# Antibody edits against a Flavobacteriales four helix bundle protein

The antibody Fv covers a largely helical surface of its target, a four helix bundle protein from Flavobacteriales. One long helix supplies most of it, running from an alanine and phenylalanine patch, through glutamates and glutamines, to a leucine and methionine patch beside a pair of histidines. Every structure and binding outcome here comes from computation, not experiment.

Target sequence: MRFTSKSDLLLPLHHIQRAIHAFFAEVNEQALQLIMHHPECEAEAQRIVRKSNSLLRQHIGTFKSTLWQTNTDSAALKKLCNDAQTDSLKLLRRIQQAAANPEAFAAARPTNKKA

Starting antibody: VH: QVQLVQSGAEVKKTGSSVKVSCKASGYNISDGLVHWVRQAPGQALEWMGHFYASWGFLKYNDKFKGRVTLTVDRSMSTAYMELSSLRSEDTAMYYCKTIYKKRDYWGQGTMVTVSS VL: DIVMTQSPDSLAVSLGERATINCKSSQSFFLGLPLIPTVTWYQQKPGQPPKLLIYWTSIRGSGVPDRFSGSGSGTDFTLTISSLQAEDVAVYYCQNLGSSGYTFGQGTKVEIK

Computed backbone of the complex, before any changes:
Amino acid sequence: MRFTSKSDLLLPLHHIQRAIHAFFAEVNEQALQLIMHHPECEAEAQRIVRKSNSLLRQHIGTFKSTLWQTNTDSAALKKLCNDAQTDSLKLLRRIQQAAANPEAFAAARPTNKKA
Amino acid sequence: QVQLVQSGAEVKKTGSSVKVSCKASGYNISDGLVHWVRQAPGQALEWMGHFYASWGFLKYNDKFKGRVTLTVDRSMSTAYMELSSLRSEDTAMYYCKTIYKKRDYWGQGTMVTVSS
Amino acid sequence: DIVMTQSPDSLAVSLGERATINCKSSQSFFLGLPLIPTVTWYQQKPGQPPKLLIYWTSIRGSGVPDRFSGSGSGTDFTLTISSLQAEDVAVYYCQNLGSSGYTFGQGTKVEIK
Repeated sequence: MRFTSKSDLLLPLHHIQRAIHAFFAEVNEQALQLIMHHPECEAEAQRIVRKSNSLLRQHIGTFKSTLWQTNTDSAALKKLCNDAQTDSLKLLRRIQQAAANPEAFAAARPTNKKA
Repeated sequence: QVQLVQSGAEVKKTGSSVKVSCKASGYNISDGLVHWVRQAPGQALEWMGHFYASWGFLKYNDKFKGRVTLTVDRSMSTAYMELSSLRSEDTAMYYCKTIYKKRDYWGQGTMVTVSS
Repeated sequence: DIVMTQSPDSLAVSLGERATINCKSSQSFFLGLPLIPTVTWYQQKPGQPPKLLIYWTSIRGSGVPDRFSGSGSGTDFTLTISSLQAEDVAVYYCQNLGSSGYTFGQGTKVEIK
């Protein structure tokens, strides 16, 4: 017999939602630090924040979709967390790459063309 | 030159509030990320919160549970940290710090002494 | 709460010798899931505010001499001064950078032997 009561999932679901928000909040926090230490990377930091916010919306959507399924189990919950974290870690890596080589990410800055 | 100048030392009673100012010259403080850090005598540094007014990014250390309020006045180029419901363990040197254009800048510190 | 533990508490090094300071984080995870830990290192001389040395584990701050380097992964992080100078006598702090906490280590005092 399968038990599908949503009350049985309430505590794990609260933790998952908090975790998903925390992963992308960390991305946005570190993108701010990127601008502060490397202002030439502002455009890259803004792109990362936009992608972060889009991914957060997508992962919250997947979370809500999973709540409608009758067979939600611990493997499905773990997958939700792992997928969101994987996406956030890719964005953190982009921030770290820009910080390590900011000249590569400054190409969109205005240049003096008077010559 | 970028410089942060903090308000002077304060002696306060337990239960009162203190508001420390941090005025930036050489740039507007609202264009930098402002951190507040304290250090009790002979002890480690403790982060209190930060505020980036340009993007509205405001974050507090949960340890202080709403006792800390951070604000920025763009017209005066001044950041403020207010700590309410003071306790004797709040006796510390309070620093403002900014990161602006690849450099960190620190205020000189404001000593706050809390006694009964 | 993240705890940042430095070792040693104090260190005496001859001029021109290598100084190594370790910092260990109590957590590399958030709510049971891995986070990318990053560390900031500060130098503080008596009666002065701290000065940024290294951010994001390994990136030198502006104007910081090449003799300062940072490394680490997981929960273990290291600040290295490759050739100690007289002006490097100070207390050094690590700090966790991130939304899970901005905790400082207890500090490491570096002296000339």

Residues are numbered sequentially along each chain, not by an antibody scheme. Each design is made from, and compared with, the template: the best design so far, initially the starting antibody.

## Light-chain Leu31 to Asp and Tyr55 to Phe

When light-chain Leu31 to Asp and Tyr55 to Phe are modeled, the complex is about as stable as before, and the template stays. Leu31 only grazes target Ala19, whereas Asp31 meets target His15 and forms a salt bridge with target Arg18. Phe55 still rests against target His37 but lacks the hydroxyl that bonds to target His38. The gain and loss may cancel, or both may matter little.

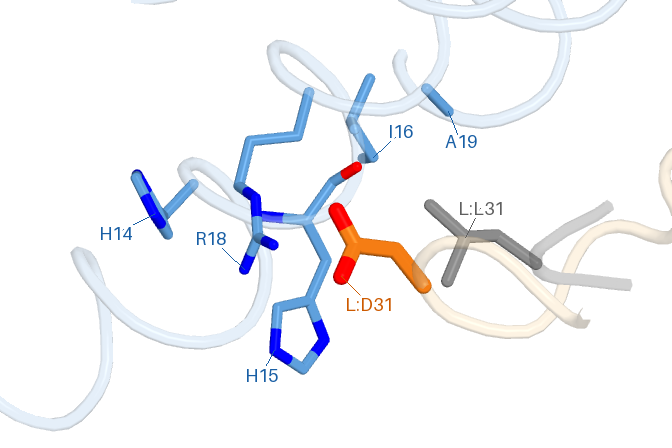
Light-chain Leu31 to Asp near target His15, Arg18 and Ala19, with the old side chain gray, the new one orange and target residues blue. Dashes in these pictures mark polar contacts in a single prediction; the discussion ignores those that don't recur across predictions.

## Heavy-chain Lys102 to Thr

The prediction for heavy-chain Lys102 to Thr is a setback. This CDR-H3 lysine only brushes target Met36 and His37, yet with the shorter, uncharged threonine the antibody cannot be placed reliably. Such faint contacts do not explain the loss.

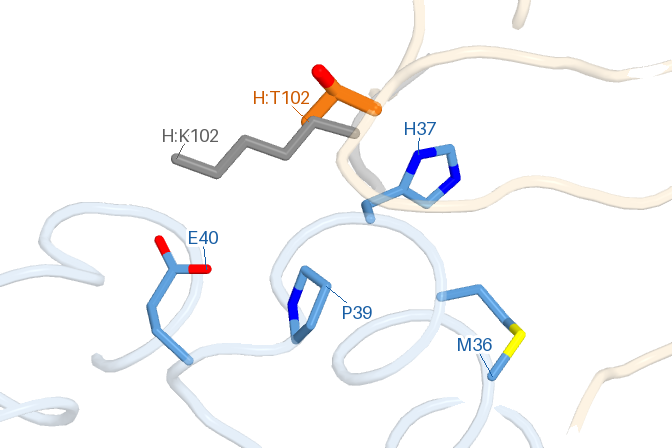
Heavy-chain Lys102 to Thr near target Met36, His37, Pro39 and Glu40.

## Heavy-chain Lys102 to Leu and light-chain Gly98 to Glu

Predicted affinity after heavy-chain Lys102 to Leu and light-chain Gly98 to Glu stands far below the template's. No dependable binding geometry emerges. Leucine removes a positive charge near target His37, while glutamate adds bulk and negative charge where the CDR-L3 glycine skims target Glu26. Repulsion is plausible, but either edit could be responsible.

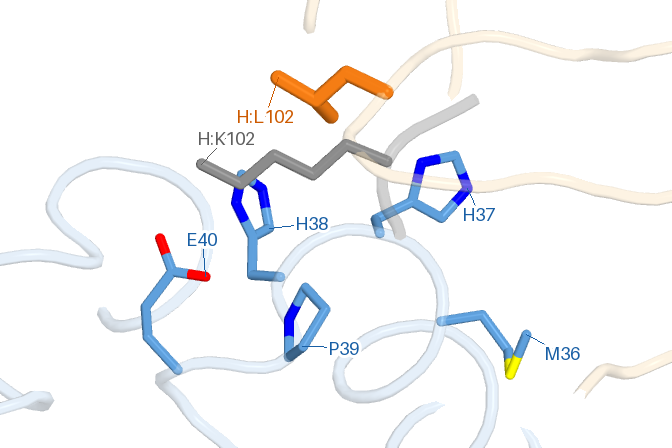
Heavy-chain Lys102 to Leu beside target Met36 through Glu40.

## Heavy-chain His50 to Pro and Lys102 to Ile

The computed binding call for heavy-chain His50 to Pro and Lys102 to Ile is a large loss. Proline cannot reproduce the histidine's hydrogen bond to target Glu29 and may distort CDR-H2. Isoleucine meanwhile replaces the lysine near target Met36 and His37. The antibody's placement is uncertain, and the two effects cannot be separated.

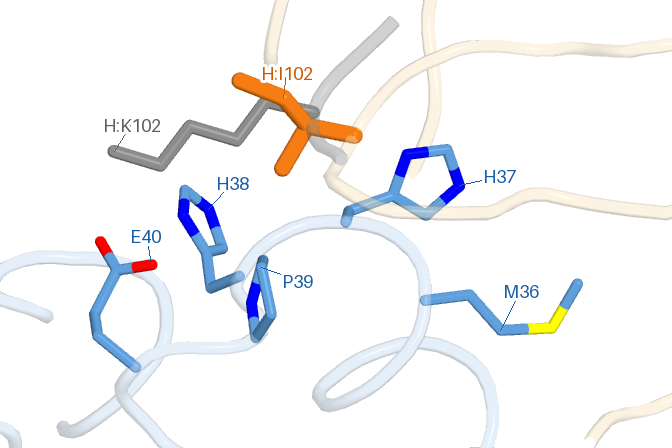
Heavy-chain Lys102 to Ile beside target Met36 through Glu40.

## Light-chain Ile36 to Tyr and Tyr55 to Asn

With light-chain Ile36 to Tyr and Tyr55 to Asn in place, the binder is predicted to underperform the template. Ile36, in CDR-L1, has no consistent target contact. Framework Tyr55 touches target His37 and bonds to target His38, which the short asparagine may fail to reach. Without a trustworthy model of the complex, that remains a guess.

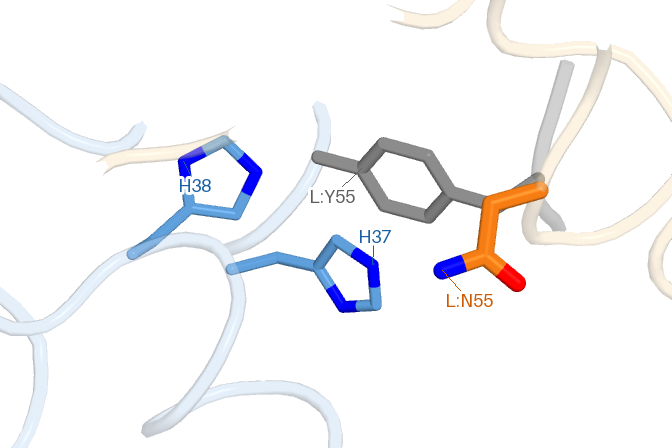
Light-chain Tyr55 to Asn near target His37 and His38.

## Heavy-chain Ile99 to Thr and light-chain Leu31 to Gly

When heavy-chain Ile99 to Thr and light-chain Leu31 to Gly are modeled, the complex is stabilized, and both edits enter the template. In CDR-H3, isoleucine contacts target Met36 and His37, while the smaller threonine keeps only Met36. Glycine gives up the leucine's marginal touch on target Ala19. Lost contacts do not explain a gain; smaller residues may let either loop settle more comfortably.

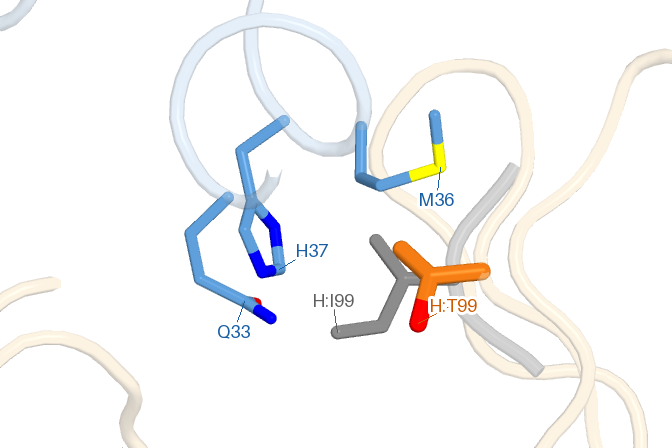
Heavy-chain Ile99 to Thr near target Gln33, Met36 and His37.

## Heavy-chain Leu33 to Phe and Trp55 to Phe

Heavy-chain Leu33 to Phe and Trp55 to Phe add up to a large predicted setback. Phe33, in CDR-H1, retains the leucine's contacts with target Leu32 and Met36. In CDR-H2, Trp55 spans target Ile35, Ala45, Gln46 and Val49, but the smaller phenylalanine finds no steady partner. Heavy-chain Tyr52 also loses its packing, and heavy-chain His50 its bond to target Glu29. A loosened CDR-H2 probably explains the result, though either edit could contribute.

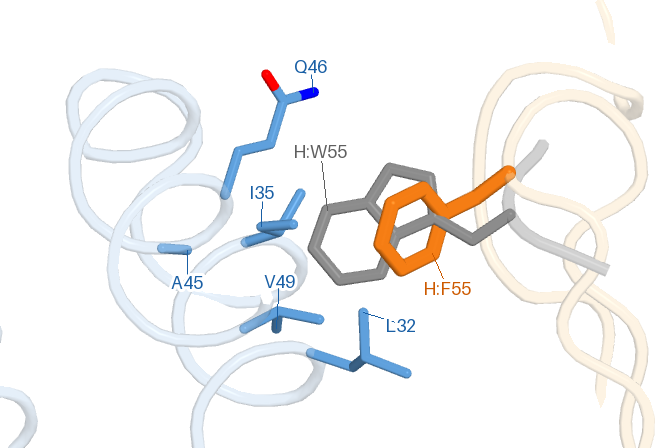
Heavy-chain Trp55 to Phe near target Leu32, Ile35, Ala45, Gln46 and Val49.

## Heavy-chain Leu33 to Thr and light-chain Gly98 to Ala

Expected affinity after heavy-chain Leu33 to Thr and light-chain Gly98 to Ala falls far below the template's. Threonine, shorter and more polar than leucine, keeps target Met36 but loses target Leu32. Alanine, like the glycine, only skims target Glu26 and Glu29. The antibody shifts and heavy-chain His50 loses its bond to target Glu29, perhaps through thinner packing, a stiffer CDR-L3, or both.

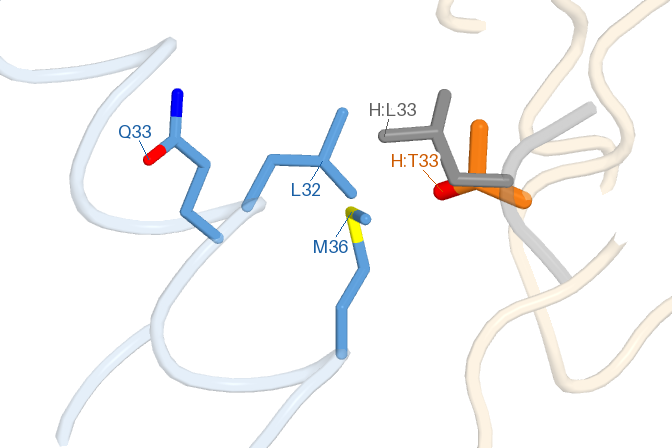
Heavy-chain Leu33 to Thr near target Leu32, Gln33 and Met36.

## Heavy-chain Leu33 to Phe and light-chain Leu35 to Ile

The binding call for heavy-chain Leu33 to Phe and light-chain Leu35 to Ile is a predicted loss. Phenylalanine keeps target Leu32 and Met36 and adds target Ile35. The light-chain isoleucine grazes target Glu26, where the template's leucine has no stable contact. However, the antibody moves, breaking the heavy-chain His50 bond and taking heavy-chain Tyr52 off target Leu32 and Met36. The new contacts apparently do not repay those displaced.

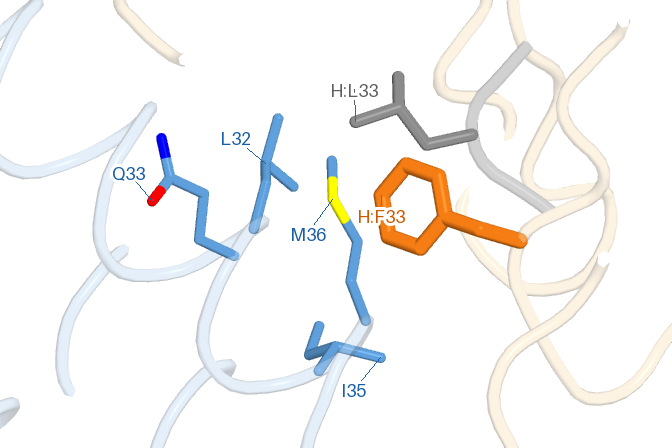
Heavy-chain Leu33 to Phe near target Leu32, Ile35 and Met36.

## Heavy-chain His50 to Val and Thr99 to Trp

With heavy-chain His50 to Val and Thr99 to Trp in place, the modeled binder falls far short of the template. Valine cannot hydrogen bond to target Glu29 as histidine does, and tryptophan may overfill the threonine's space against target Met36. Both explanations are tentative because the bound arrangement is unresolved.

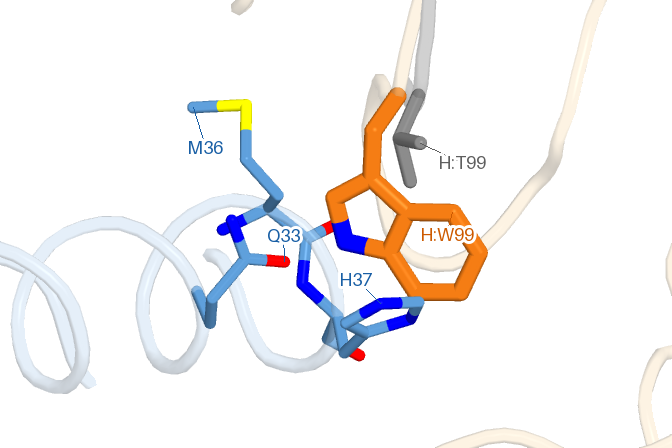
Heavy-chain Thr99 to Trp, laid onto the template's pose, near target Gln33, Met36 and His37.

## Light-chain Tyr55 to His

When light-chain Tyr55 to His is modeled, the complex is destabilized. Both rings lie against target His37, and light-chain Trp56 now reaches it too, so the contacts offer no clear cause. Tyrosine's larger ring may simply cover this spot better.

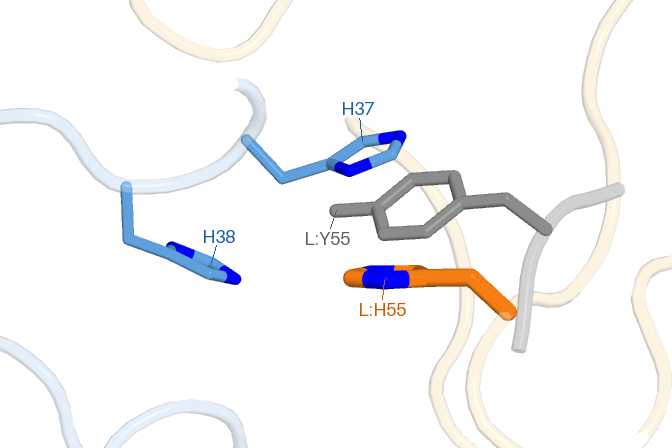
Light-chain Tyr55 to His near target His37 and His38.

## Heavy-chain Thr99 to Pro

The prediction for heavy-chain Thr99 to Pro is an improvement, and proline joins the template. It touches target Met36 as threonine does, but its neighbors rearrange. Heavy-chain Lys101 takes over the backbone-to-backbone hydrogen bond with target Met36 from heavy-chain Lys102 and meets target Pro39. Lys102 exchanges its packing against target His37 and salt bridge with target Glu40 for a backbone hydrogen bond to that histidine. Proline's restricted backbone probably holds CDR-H3 in a shape that suits the helix end.

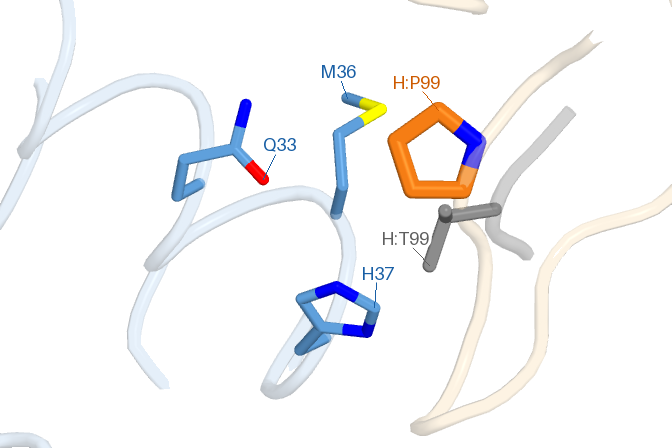
Heavy-chain Thr99 to Pro near target Gln33, Met36 and His37.

## Heavy-chain Leu33 to Arg

Computed affinity after heavy-chain Leu33 to Arg stands far below the template's. Arginine forms a salt bridge with target Glu29 but abandons target Leu32 and Met36. The antibody shifts, and heavy-chain His50 and Lys102 lose their hydrogen bonds. A charge pair seems a poor exchange for covering this hydrophobic patch.

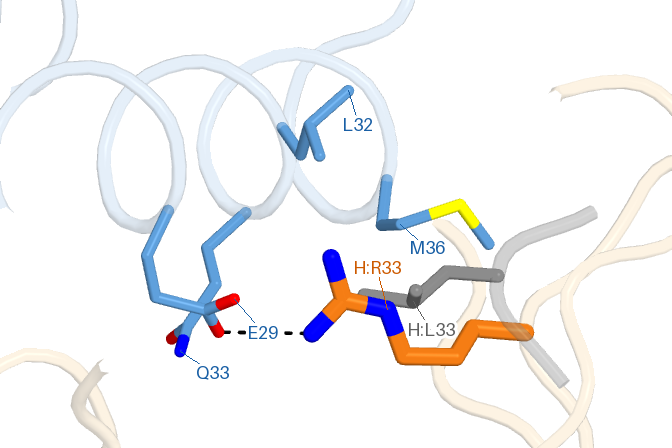
Heavy-chain Leu33 to Arg near target Glu29, Leu32 and Met36.

## Heavy-chain His50 to Tyr and light-chain Leu35 to Arg

The computed binding call for heavy-chain His50 to Tyr and light-chain Leu35 to Arg is a loss. Tyrosine preserves the hydrogen bond to target Glu29 and adds packing there and against target Leu32. Arginine loses the leucine's contact with target Leu89, which light-chain Leu33 also leaves. Reduced hydrophobic cover may be the cost, but the tyrosine cannot be cleared.

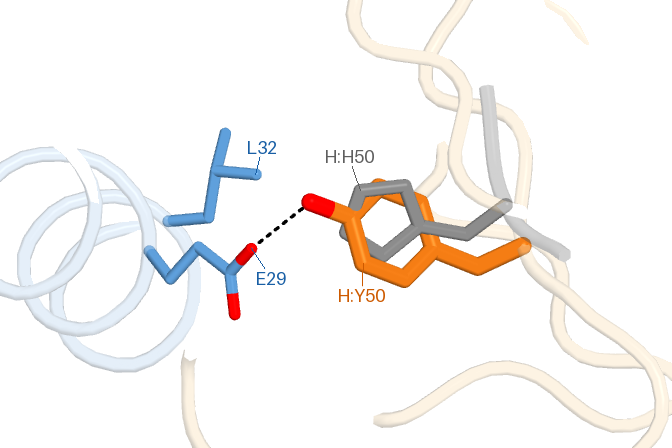
Heavy-chain His50 to Tyr near target Glu29 and Leu32.

## Light-chain Leu97 to Asn and Ser99 to Phe

With light-chain Leu97 to Asn and Ser99 to Phe in place, the binder is predicted to outperform the template, and both edits carry forward. Asn97 keeps the backbone bond to target Gln30 and replaces packing against target Gln33 with a hydrogen bond, a natural pairing of amides. Phe99 sacrifices the serine's side-chain bond to target Glu26 but keeps the backbone bond and extends packing from target Ala25 and Glu26 to Ala22. Small alanines plausibly leave room for a ring, though either CDR-L3 edit could supply the gain.

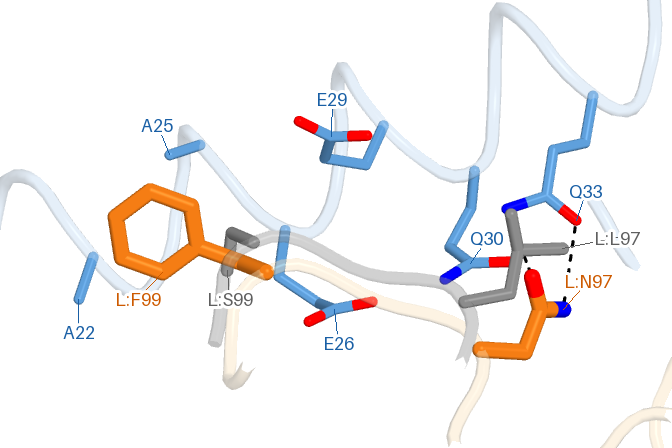
Light-chain Leu97 to Asn and Ser99 to Phe near target Ala22, Ala25, Glu26, Gln30 and Gln33.

## Light-chain Phe30 to Thr

When light-chain Phe30 to Thr is modeled, the complex's stability is essentially unaffected, and the template keeps phenylalanine. Threonine holds on to target Ala19 but loses target Ala22, suggesting that the ring adds little at this edge of the interface.

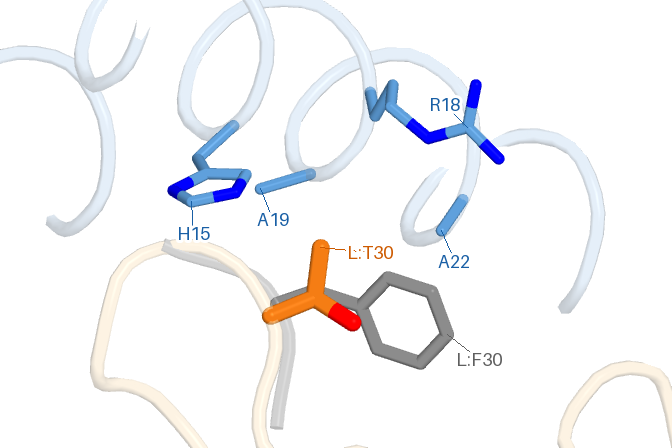
Light-chain Phe30 to Thr near target His15, Arg18, Ala19 and Ala22.

## The combined edits

The best design carries heavy-chain Ile99 to Pro, by way of Thr, and light-chain Leu31 to Gly, Leu97 to Asn and Ser99 to Phe. It is predicted to bind far better than the starting antibody, with a confidently modeled interface.

Final antibody: VH: QVQLVQSGAEVKKTGSSVKVSCKASGYNISDGLVHWVRQAPGQALEWMGHFYASWGFLKYNDKFKGRVTLTVDRSMSTAYMELSSLRSEDTAMYYCKTPYKKRDYWGQGTMVTVSS VL: DIVMTQSPDSLAVSLGERATINCKSSQSFFGGLPLIPTVTWYQQKPGQPPKLLIYWTSIRGSGVPDRFSGSGSGTDFTLTISSLQAEDVAVYYCQNNGFSGYTFGQGTKVEIK

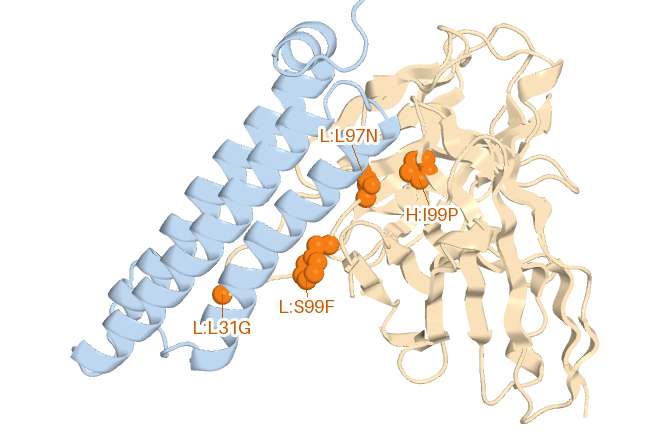
The final complex, with the target pale blue, the antibody pale orange and side chains that differ from the start as orange spheres.

## What the predictions favor

Around target Leu32, Ile35 and Met36, the predictions favor hydrophobic cover from heavy-chain Leu33, Tyr52, Trp55 and Phe57, with heavy-chain His50 hydrogen bonding to target Glu29. At the helix end, they favor compact, rigid heavy-chain Pro99, with backbone bonds from heavy-chain Lys101 and Lys102. Every design replacing heavy-chain Leu33, His50 or Lys102 fares worse, although most carry a second edit.

The polar middle of the target helix suits hydrogen-bonding side chains: light-chain Trp56, Asn97 and Tyr102. Light-chain Phe99 covers the neighboring alanines, light-chain Leu33 and Leu35 cover target Phe23, and light-chain Tyr55 meets the histidine pair. Phenylalanine appears tolerable there in a paired edit, and light-chain positions 30 and 31 accept smaller residues.

The predictions argue against histidine at light-chain 55, arginine at heavy-chain 33, threonine at heavy-chain 102, and new contacts that come at the price of shifting the antibody and breaking the bond between heavy-chain His50 and target Glu29.